Lecture notes: a nanobody against a DUF5626 family protein

Y55 is the residue to notice first on this target. It is a tyrosine, broad and aromatic, on a strand at the centre of the site. I52, I53 and L45 offer greasy surface nearby, T57 and N42 are polar, and K44, K51 and R76 bring positive charge. The target is a DUF5626 family protein from Lactiplantibacillus, and the sequence shown may be only one domain of it.

Target sequence: MCSFTCKARATTHTYSVSEANYSWSASYKVKVVKNKIVKISNVKLHSFTGKIIGYSTAHNAKKATLTIVKSYKIVRTRIRLIATFSHGSLHVKAS

The binder was a nanobody, numbered sequentially along the chain shown rather than by an antibody scheme.

Starting binder: QVQLQQSGGGLVQAGGSLRLSCAASGRTFSDYPMGWFRQAPGKEREFVGGISSGGDYITYADSVRGRFTISRDDAKATVYLQMNSLKPEDTAVYYCATNDKDVFGILEEFYSIWGQGTQVTVSS

Predicted starting complex, target first:
């Protein structure tokens, strides 16, 4: 039996990731446990030009990615909304 | 290994309603999307509608929007397609489909696991 306080640092945070421009908006939630990304959830998408063909999500301990496939006329484009976790915060980038 | 078992369907008069069911076995259902497709004789299989993992995103083909509703019951591992105001042009074999990844879309290529198909016939 441990007679001292033997506490693991329990850090669970849920972050909201979002981005919008004239063409589309997207959001999702990222669950972080002990400074590691463990889950992506609650994906929401809107397209203001063209239409959403589909999406996928993927993550590792430090990076979450939402990939969106859009169609406008005969052109398909792939958009990535990436969240990178470092030093207790998420950094969001769209490409 | 996931298997999809379809039920429902049959013959109905124009203006009528049917509910199709698609039950999944062999894994956690709520982590995966479900799509509905249909194929009329002599035509290519077409997207009808779909529901994302967790149910947060639902989309429909324009031809069925307002008449068909997709819902999911995660406790029963089942997705439903409620079809109202049915028309003869809705006559087709209906398929449900899913994937073993969090991948969702309106094209067949987004789905790797397919149900056996259910005939829906709408008479005038």
């Amino acid at each position: 039996m441990c007679s001292f306080t033997c506490k693991a640092r329990a850090t669970t945070h849920t972050y909201s990731v979002s981005e919008a421009n004239y063409s589309w908006s997207a959001s999702y939630k990222v669950k972080v446990v002990k400074n590691k990304i463990v889950k992506i959830s609650n994906v929401k998408l809107h397209s203001f030009t063209g239409k959403i063909i589909g999406y996928s999500t993927a993550h590792n301990a430090k990076k979450a990615t939402l990939t969106i496939v859009k169609s406008y006329k005969i052109v398909r484009t792939r958009i990535r909304l990436i969240a990178t976790f470092s030093h207790g915060s998420l950094h969001v980038k769209a490409s | 290994q996931v298997q999809l078992q379809q039920s429902g369907g049959g013959l109905v008069q124009a203006g009528g309603s049917l509910r199709l069911s698609c039950a999944a076995s062999g894994r956690t259902f709520s982590d995966y999307p479900m799509g509905w497709f249909r194929q009329a004789p002599g035509k290519e299989r077409e997207f009808v509608g779909g529901i994302s993992s967790g149910g947060d995103y639902i989309t429909y083909a324009d031809s069925v929007r307002g008449r068909f509703t997709i819902s999911r019951d995660d406790a029963k591992a089942t997705v439903y397609l409620q079809m109202n105001s049915l028309k003869p042009e809705d006559t087709a074999v209906y398929y449900c489909a899913t994937n073993d990844k969090d991948v969702f879309g309106i094209l067949e290529e987004f789905y790797s696991i397919w149900g056996q198909g259910t005939q829906v016939t709408v008479s005038s």

In the starting model, binder residues S52, D56 and Y57 (second loop, CDR2) lay against target Y55, N42 and L45 respectively. In the third loop, CDR3, the binder's D102, F104 and I106 formed backbone-to-backbone hydrogen bonds with target T57, Y55 and I53. F104 also covered Y55, V103 met S56, and L107 and F110 sat against I53. All structures here were modelled, and whether a replacement helped, hurt or made no difference to binding was likewise computed, not measured.

1. The mutant with S to T at position 52, D to W at 56, D to N at 102 and F to N at 104 was predicted to bind the target much worse. The best design so far was still the starting binder. Before, these residues met target Y55, N42 and T57; afterwards the model could not place the binder reliably, so no new contacts can be read. Swapping F104 for a small polar residue probably suited the aromatic Y55 poorly, but four replacements came together and none can be singled out.

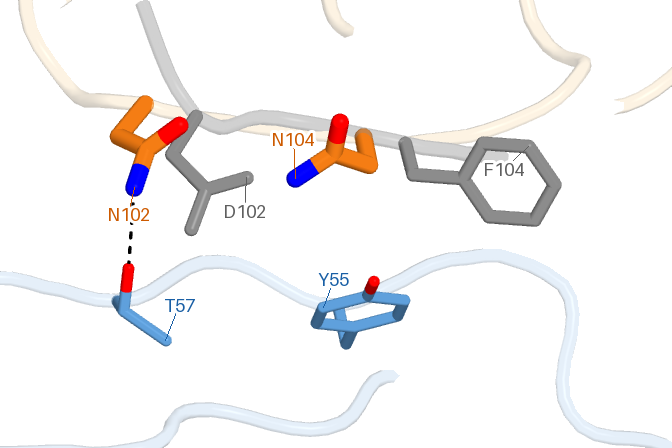
Close-up of D to N at position 102 and F to N at position 104 (old side chains gray, new ones orange), with target residues Y55 and T57 in blue. In every panel, a dashed line is a polar contact in that particular model; the text follows the consensus of the predictions, so the two can differ.

2. Tagged D to N at position 102, the binder was now expected to bind the target far less readily, and the starting binder was kept. D102 had made a backbone-to-backbone hydrogen bond with target T57 and a further hydrogen bond to the same residue. N102 kept only the first. Asparagine is similar in size but has no charge, so the loss of the negative charge may have mattered on a target surface rich in lysine.

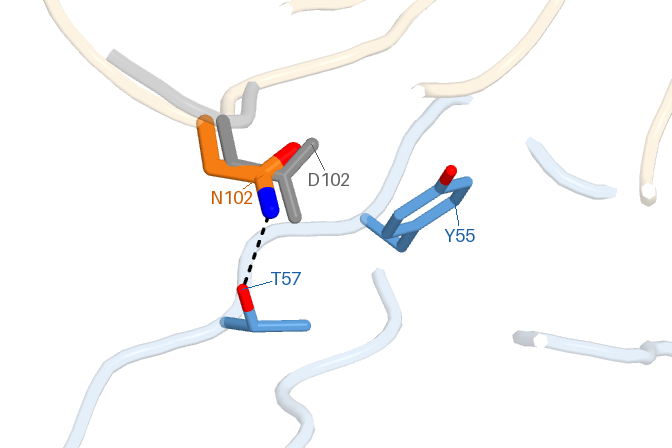
Close-up of D to N at position 102, with target residues Y55 and T57.

3. A change was made to the binder: G to S at position 54. The predicted outcome for binding was a large decline, and the starting binder stayed in place. G54, in CDR2, had no steady contact with the target, and S54 gained only a faint touch on target V43. The contacts do not explain so large a drop.

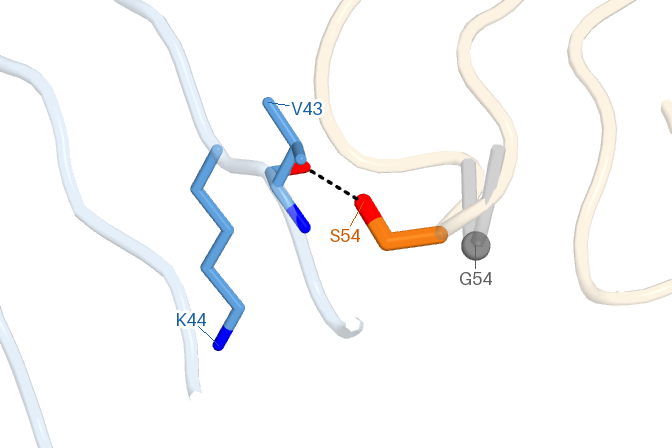
Close-up of G to S at position 54, the old binder laid onto the new pose, with target residues V43 and K44.

4. F to Y at position 104, G to P at 105, L to A at 107 and F to N at 110 — predicted call: much worse. The starting binder remained the best design so far. These CDR3 residues had lined up along target I53, G54 and Y55, and the mutant gave no pose firm enough to interpret. Shrinking L107 and making position 110 polar probably removed greasy surface that suited I53, though the four effects cannot be separated.

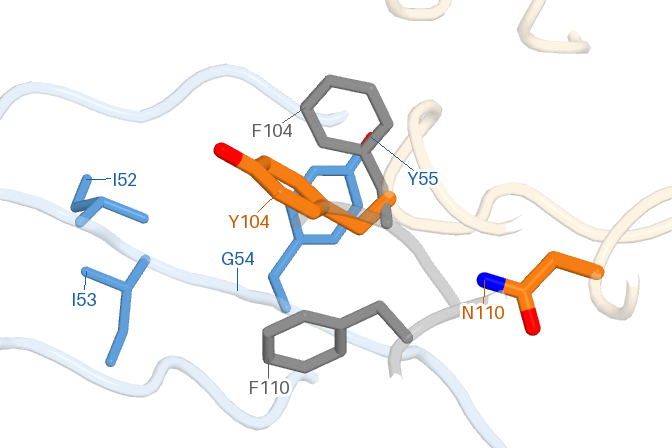
Close-up of F to Y at position 104 and F to N at position 110, with target residues I52, I53, G54 and Y55.

5. The mutant with D to F at position 56 was predicted to gain affinity, and it became the best design so far. D56 had rested on target N42; F56 covered both N42 and K44. Elsewhere, the binder's Y57 now reached I52 and its I106 reached K51. The larger phenylalanine ring probably helped by covering more of the target, including the carbon chain of K44.

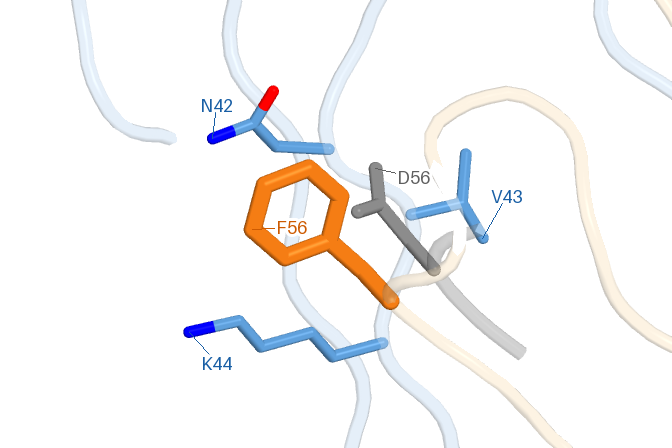
Close-up of D to F at position 56, with target residues N42, V43 and K44.

6. The mutant with Y to W at position 57 and F to W at position 110 was predicted to bind the target worse, so the F56 design was kept. On paper it gained contacts: W57 added a side-chain hydrogen bond to the backbone of target L45 and touched Y55, W110 reached V69, and D102 met Y55. Only the contact of I106 with K51 was lost. The contact list does not account for the decline, and the two tryptophans were not tested apart.

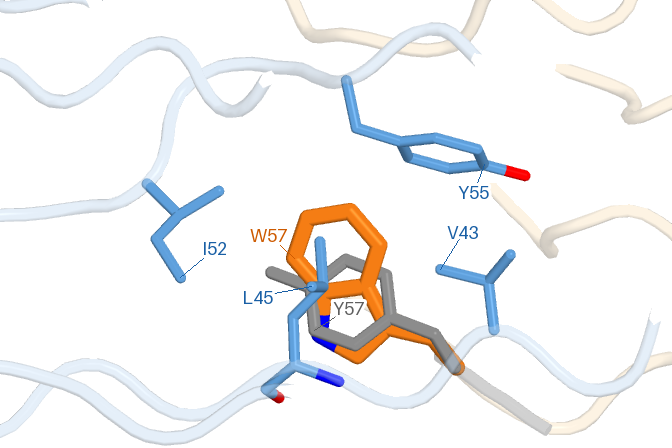
Close-up of Y to W at position 57, with target residues V43, L45, I52 and Y55.

7. Tagged F to V at position 104, the binder was now predicted to bind the target much less readily, and it was not carried forward. V104 kept the backbone hydrogen bond with target Y55 and still touched its side chain. Around it, though, S52 lost Y55, F56 lost K44, and Y57 exchanged I52 for Y55. Valine is greasy but smaller and not aromatic, so it probably covered Y55 less well.

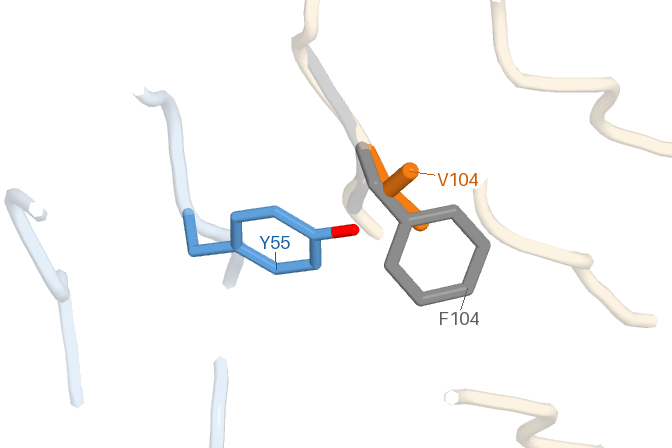
Close-up of F to V at position 104, with target residue Y55.

8. A change was made to the binder: Y to M at position 57 and D to L at position 102. The computed outcome for binding was a steep decline, and the F56 design stayed. Y57 had covered target L45 and I52, while D102 had bonded to T57 and lain against it. The new pose was too uncertain to read. Leucine can offer neither charge nor a side-chain hydrogen bond at position 102, which may have contributed, but the pair cannot be untangled.

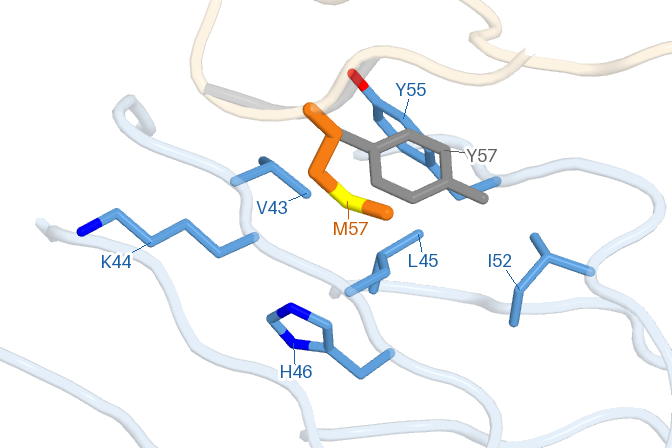
Close-up of Y to M at position 57, laid onto the earlier design's pose, with target residues V43, K44, L45, H46, I52 and Y55.

9. D to N at position 102 and F to N at position 110 — predicted call: far worse. The best design so far did not change. D102 had served target T57, and F110 had covered I53 and G54; no dependable pose replaced them. The first replacement had already looked very costly alone in the starting binder, so it may account for much of the loss here. What the second added is unknown.

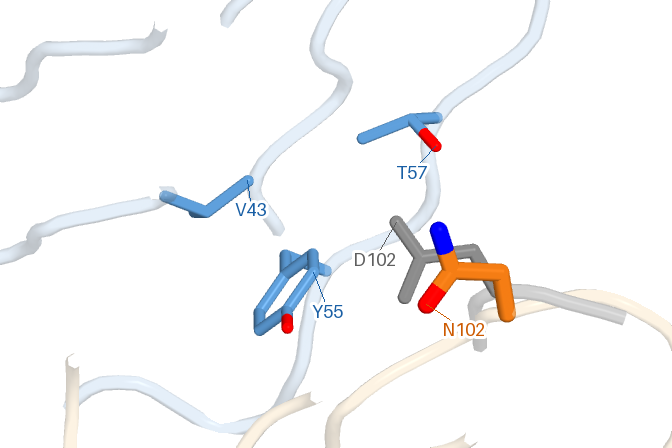
Close-up of D to N at position 102, laid onto the earlier design's pose, with target residues V43, Y55 and T57.

10. The mutant with S to T at position 52 was predicted to lose affinity, and the F56 design was retained. T52 still lay against target Y55, as S52 had, but the binder's I106 no longer met K51. Threonine is slightly bulkier than serine, so mild crowding beside Y55 is possible; the contacts do not prove it.

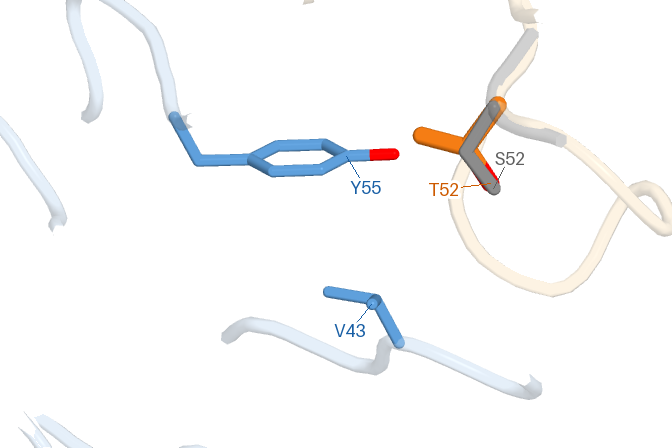
Close-up of S to T at position 52, with target residues V43 and Y55.

11. The mutant with Y to E at position 57 was expected to bind the target worse, and was set aside. Y57 had covered target L45 and I52. E57 only grazed V43, K44 and L45, and F56 lost its hold on K44. A charged, non-aromatic side chain was probably a poor match for greasy L45 and I52, even with a lysine close by.

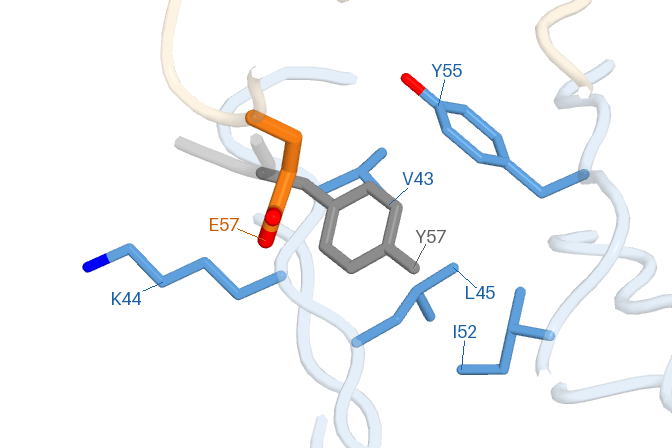
Close-up of Y to E at position 57, with target residues V43, K44, L45, I52 and Y55.

12. Tagged F to W at position 56, Y to N at 57, V to D at 103 and F to W at 104, the binder was now predicted to bind the target far less readily. The F56 design was still the one to beat. The replaced residues had met N42, K44, L45, I52, Y55 and S56, a large share of the site, and the model no longer settled on a credible arrangement. Small, polar N57 probably could not cover L45 and I52 as tyrosine had, but the blame cannot be divided.

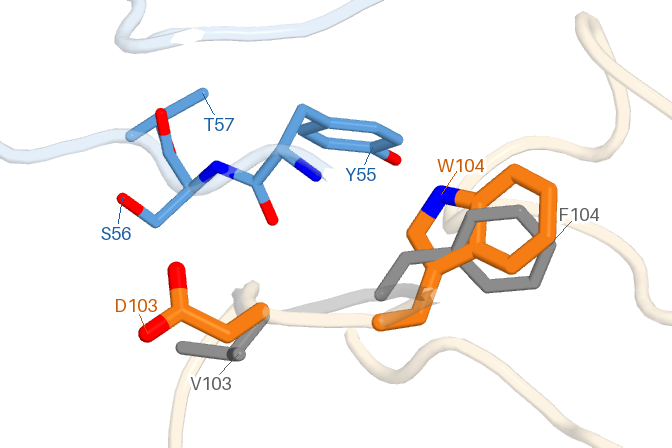
Close-up of F to W at position 104 and V to D at position 103, laid onto the earlier design's pose, with target residues Y55, S56 and T57.

13. A change was made to the binder: F to R at position 104. The predicted outcome for binding was a severe decline, and nothing was carried forward. F104 had paired with target Y55 through its backbone and covered it with its ring; with R104, no trustworthy pose emerged. Here the replacement stood alone. Exchanging a greasy ring for a flexible, positively charged chain probably removed the cover that Y55 had.

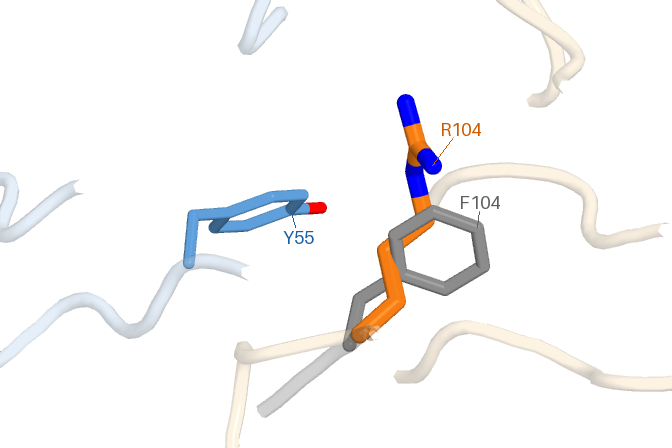
Close-up of F to R at position 104, laid onto the earlier design's pose, with target residue Y55.

14. S to G at position 52 and L to Y at position 107 — predicted call: better. This mutant became the best design so far. G52 made only light contact with target Y55, where S52 had rested more firmly, while Y107 kept the contact with I53 that L107 had made. Tyrosine's larger aromatic surface may have suited I53, but the two replacements were not separated.

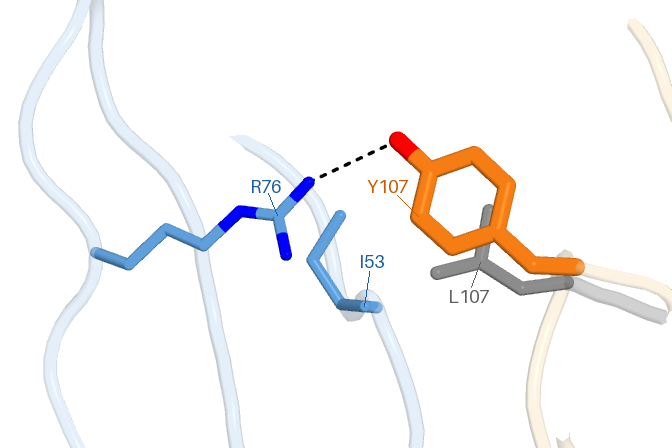
Close-up of L to Y at position 107, with target residues I53 and R76.

15. The mutant with S to F at position 53 and D to N at position 102 was predicted to lose a great deal of affinity, so the G52/Y107 design was kept. F53 held the backbone hydrogen bond to target Y55 that S53 had made, and added contact with Y55 and T57. N102 kept its backbone bond and its contact with T57 but lost the further hydrogen bond. The whole pose shifted, and F110 came away from I53. Losing the charge at position 102 may again have hurt, though the pairing leaves doubt.

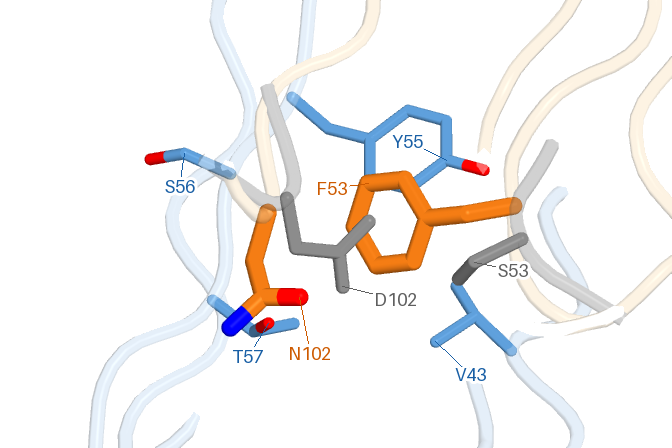
Close-up of D to N at position 102 and S to F at position 53, with target residues V43, Y55, S56 and T57.

16. The mutant with Y to T at position 57, F to W at 104, I to V at 106 and Y to M at 107 was predicted to bind the target much worse, and the best design so far stood. These residues had covered target L45, Y55, K51 and I53, and no reliable pose was left to compare. Threonine and valine are smaller than the residues they replaced, so lost coverage is a fair guess, but no single culprit can be named.

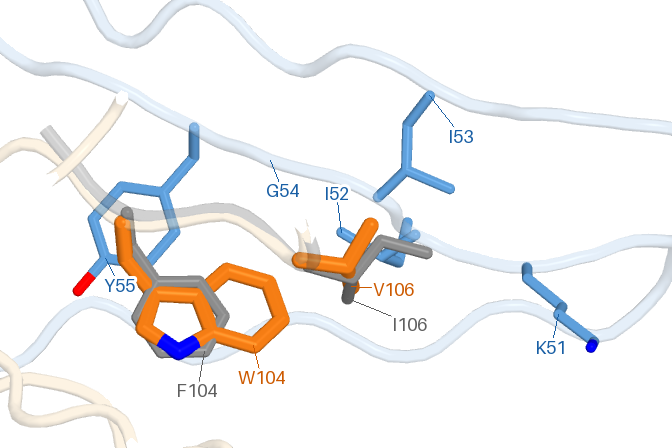
Close-up of F to W at position 104 and I to V at position 106, with target residues K51, I52, I53, G54 and Y55.

17. Tagged Y to H at position 57, the binder was now expected to bind the target less readily, and it was not adopted. H57 touched the same target residues as Y57 had, L45 and Y55, so the contact list does not explain the loss. Histidine is smaller and more polar than tyrosine, which may suit L45 less well.

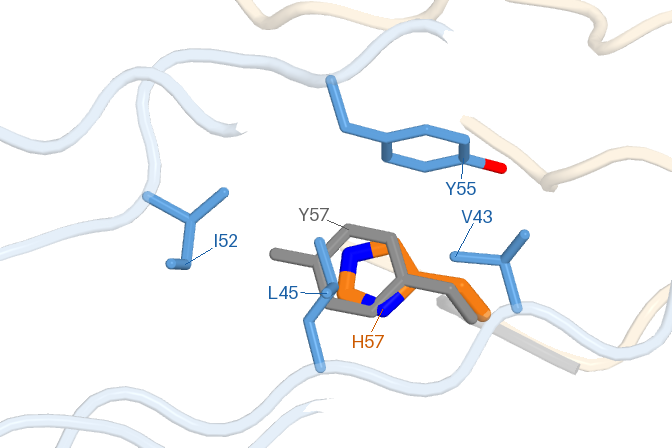
Close-up of Y to H at position 57, with target residues V43, L45, I52 and Y55.

18. A change was made to the binder: Y to R at position 32, S to F at 53, G to S at 54 and F to D at 56. The predicted outcome for binding was an improvement, and this mutant became the best design so far. F53 kept its backbone bond to target Y55 and covered Y55, S56 and T57. S54 formed backbone-to-backbone hydrogen bonds with N42 and V43. D56 only skimmed V43 and K44, and position 32 touched nothing before or after. There were losses too: D31's salt bridge with K39, and D102's further hydrogen bond to T57 and contact with it. The broad ring of F53 probably helped, but the gain belongs to the group.

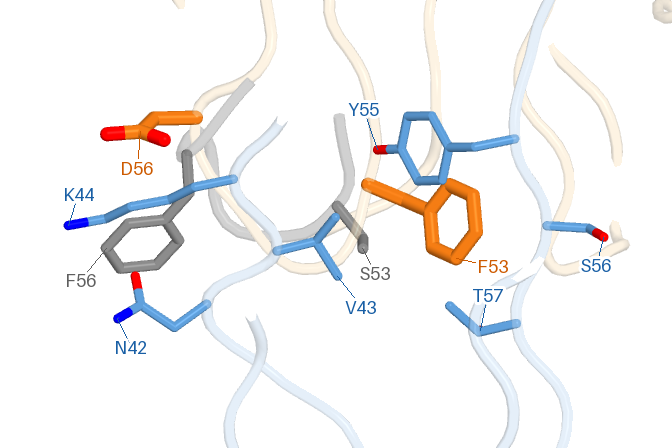
Close-up of S to F at position 53 and F to D at position 56, with target residues N42, V43, K44, Y55, S56 and T57.

That last mutant was the overall best, predicted to bind far better than the starting binder. It carried R32, G52, F53, S54 and Y107, with position 56 back to its original D.

Final binder: QVQLQQSGGGLVQAGGSLRLSCAASGRTFSDRPMGWFRQAPGKEREFVGGIGFSGDYITYADSVRGRFTISRDDAKATVYLQMNSLKPEDTAVYYCATNDKDVFGIYEEFYSIWGQGTQVTVSS

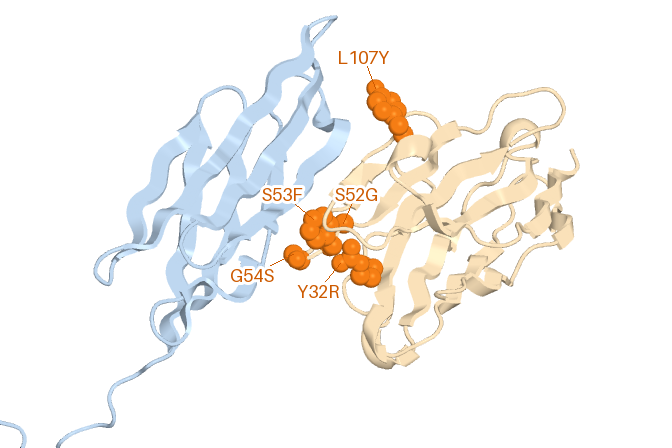
The whole final complex, target in pale blue and binder in pale orange, with the side chains that differ from the start shown as orange spheres.

What does this target want from a binder? The predictions favor an aromatic residue over Y55, and phenylalanine at position 104 is the safest choice: valine and arginine each looked far worse alone, and tyrosine, tryptophan and asparagine appeared only in groups that failed. Position 102 should stay aspartate. Asparagine was very costly alone, though the reason is unsettled, since the final design kept the acid but not its further hydrogen bond to T57. Position 57 favors tyrosine against L45, I52 and Y55; histidine and glutamate each looked worse.

Beside I53, the predictions favor greasy or aromatic cover: isoleucine at 106, tyrosine at 107 and phenylalanine at 110, although the evidence at these positions comes from combined replacements. In CDR2, position 52 should stay small, as threonine looked worse, and phenylalanine at 53 is promising when D102 is kept. Positions 54 and 56 depend on their surroundings: S54 looked harmful alone but sat in the final design, and F56 helped alone yet gave way to aspartate within a better group. Above all, avoid polar or shrunken side chains over Y55 and the greasy strand residues, and do not judge a mutant by its number of contacts alone.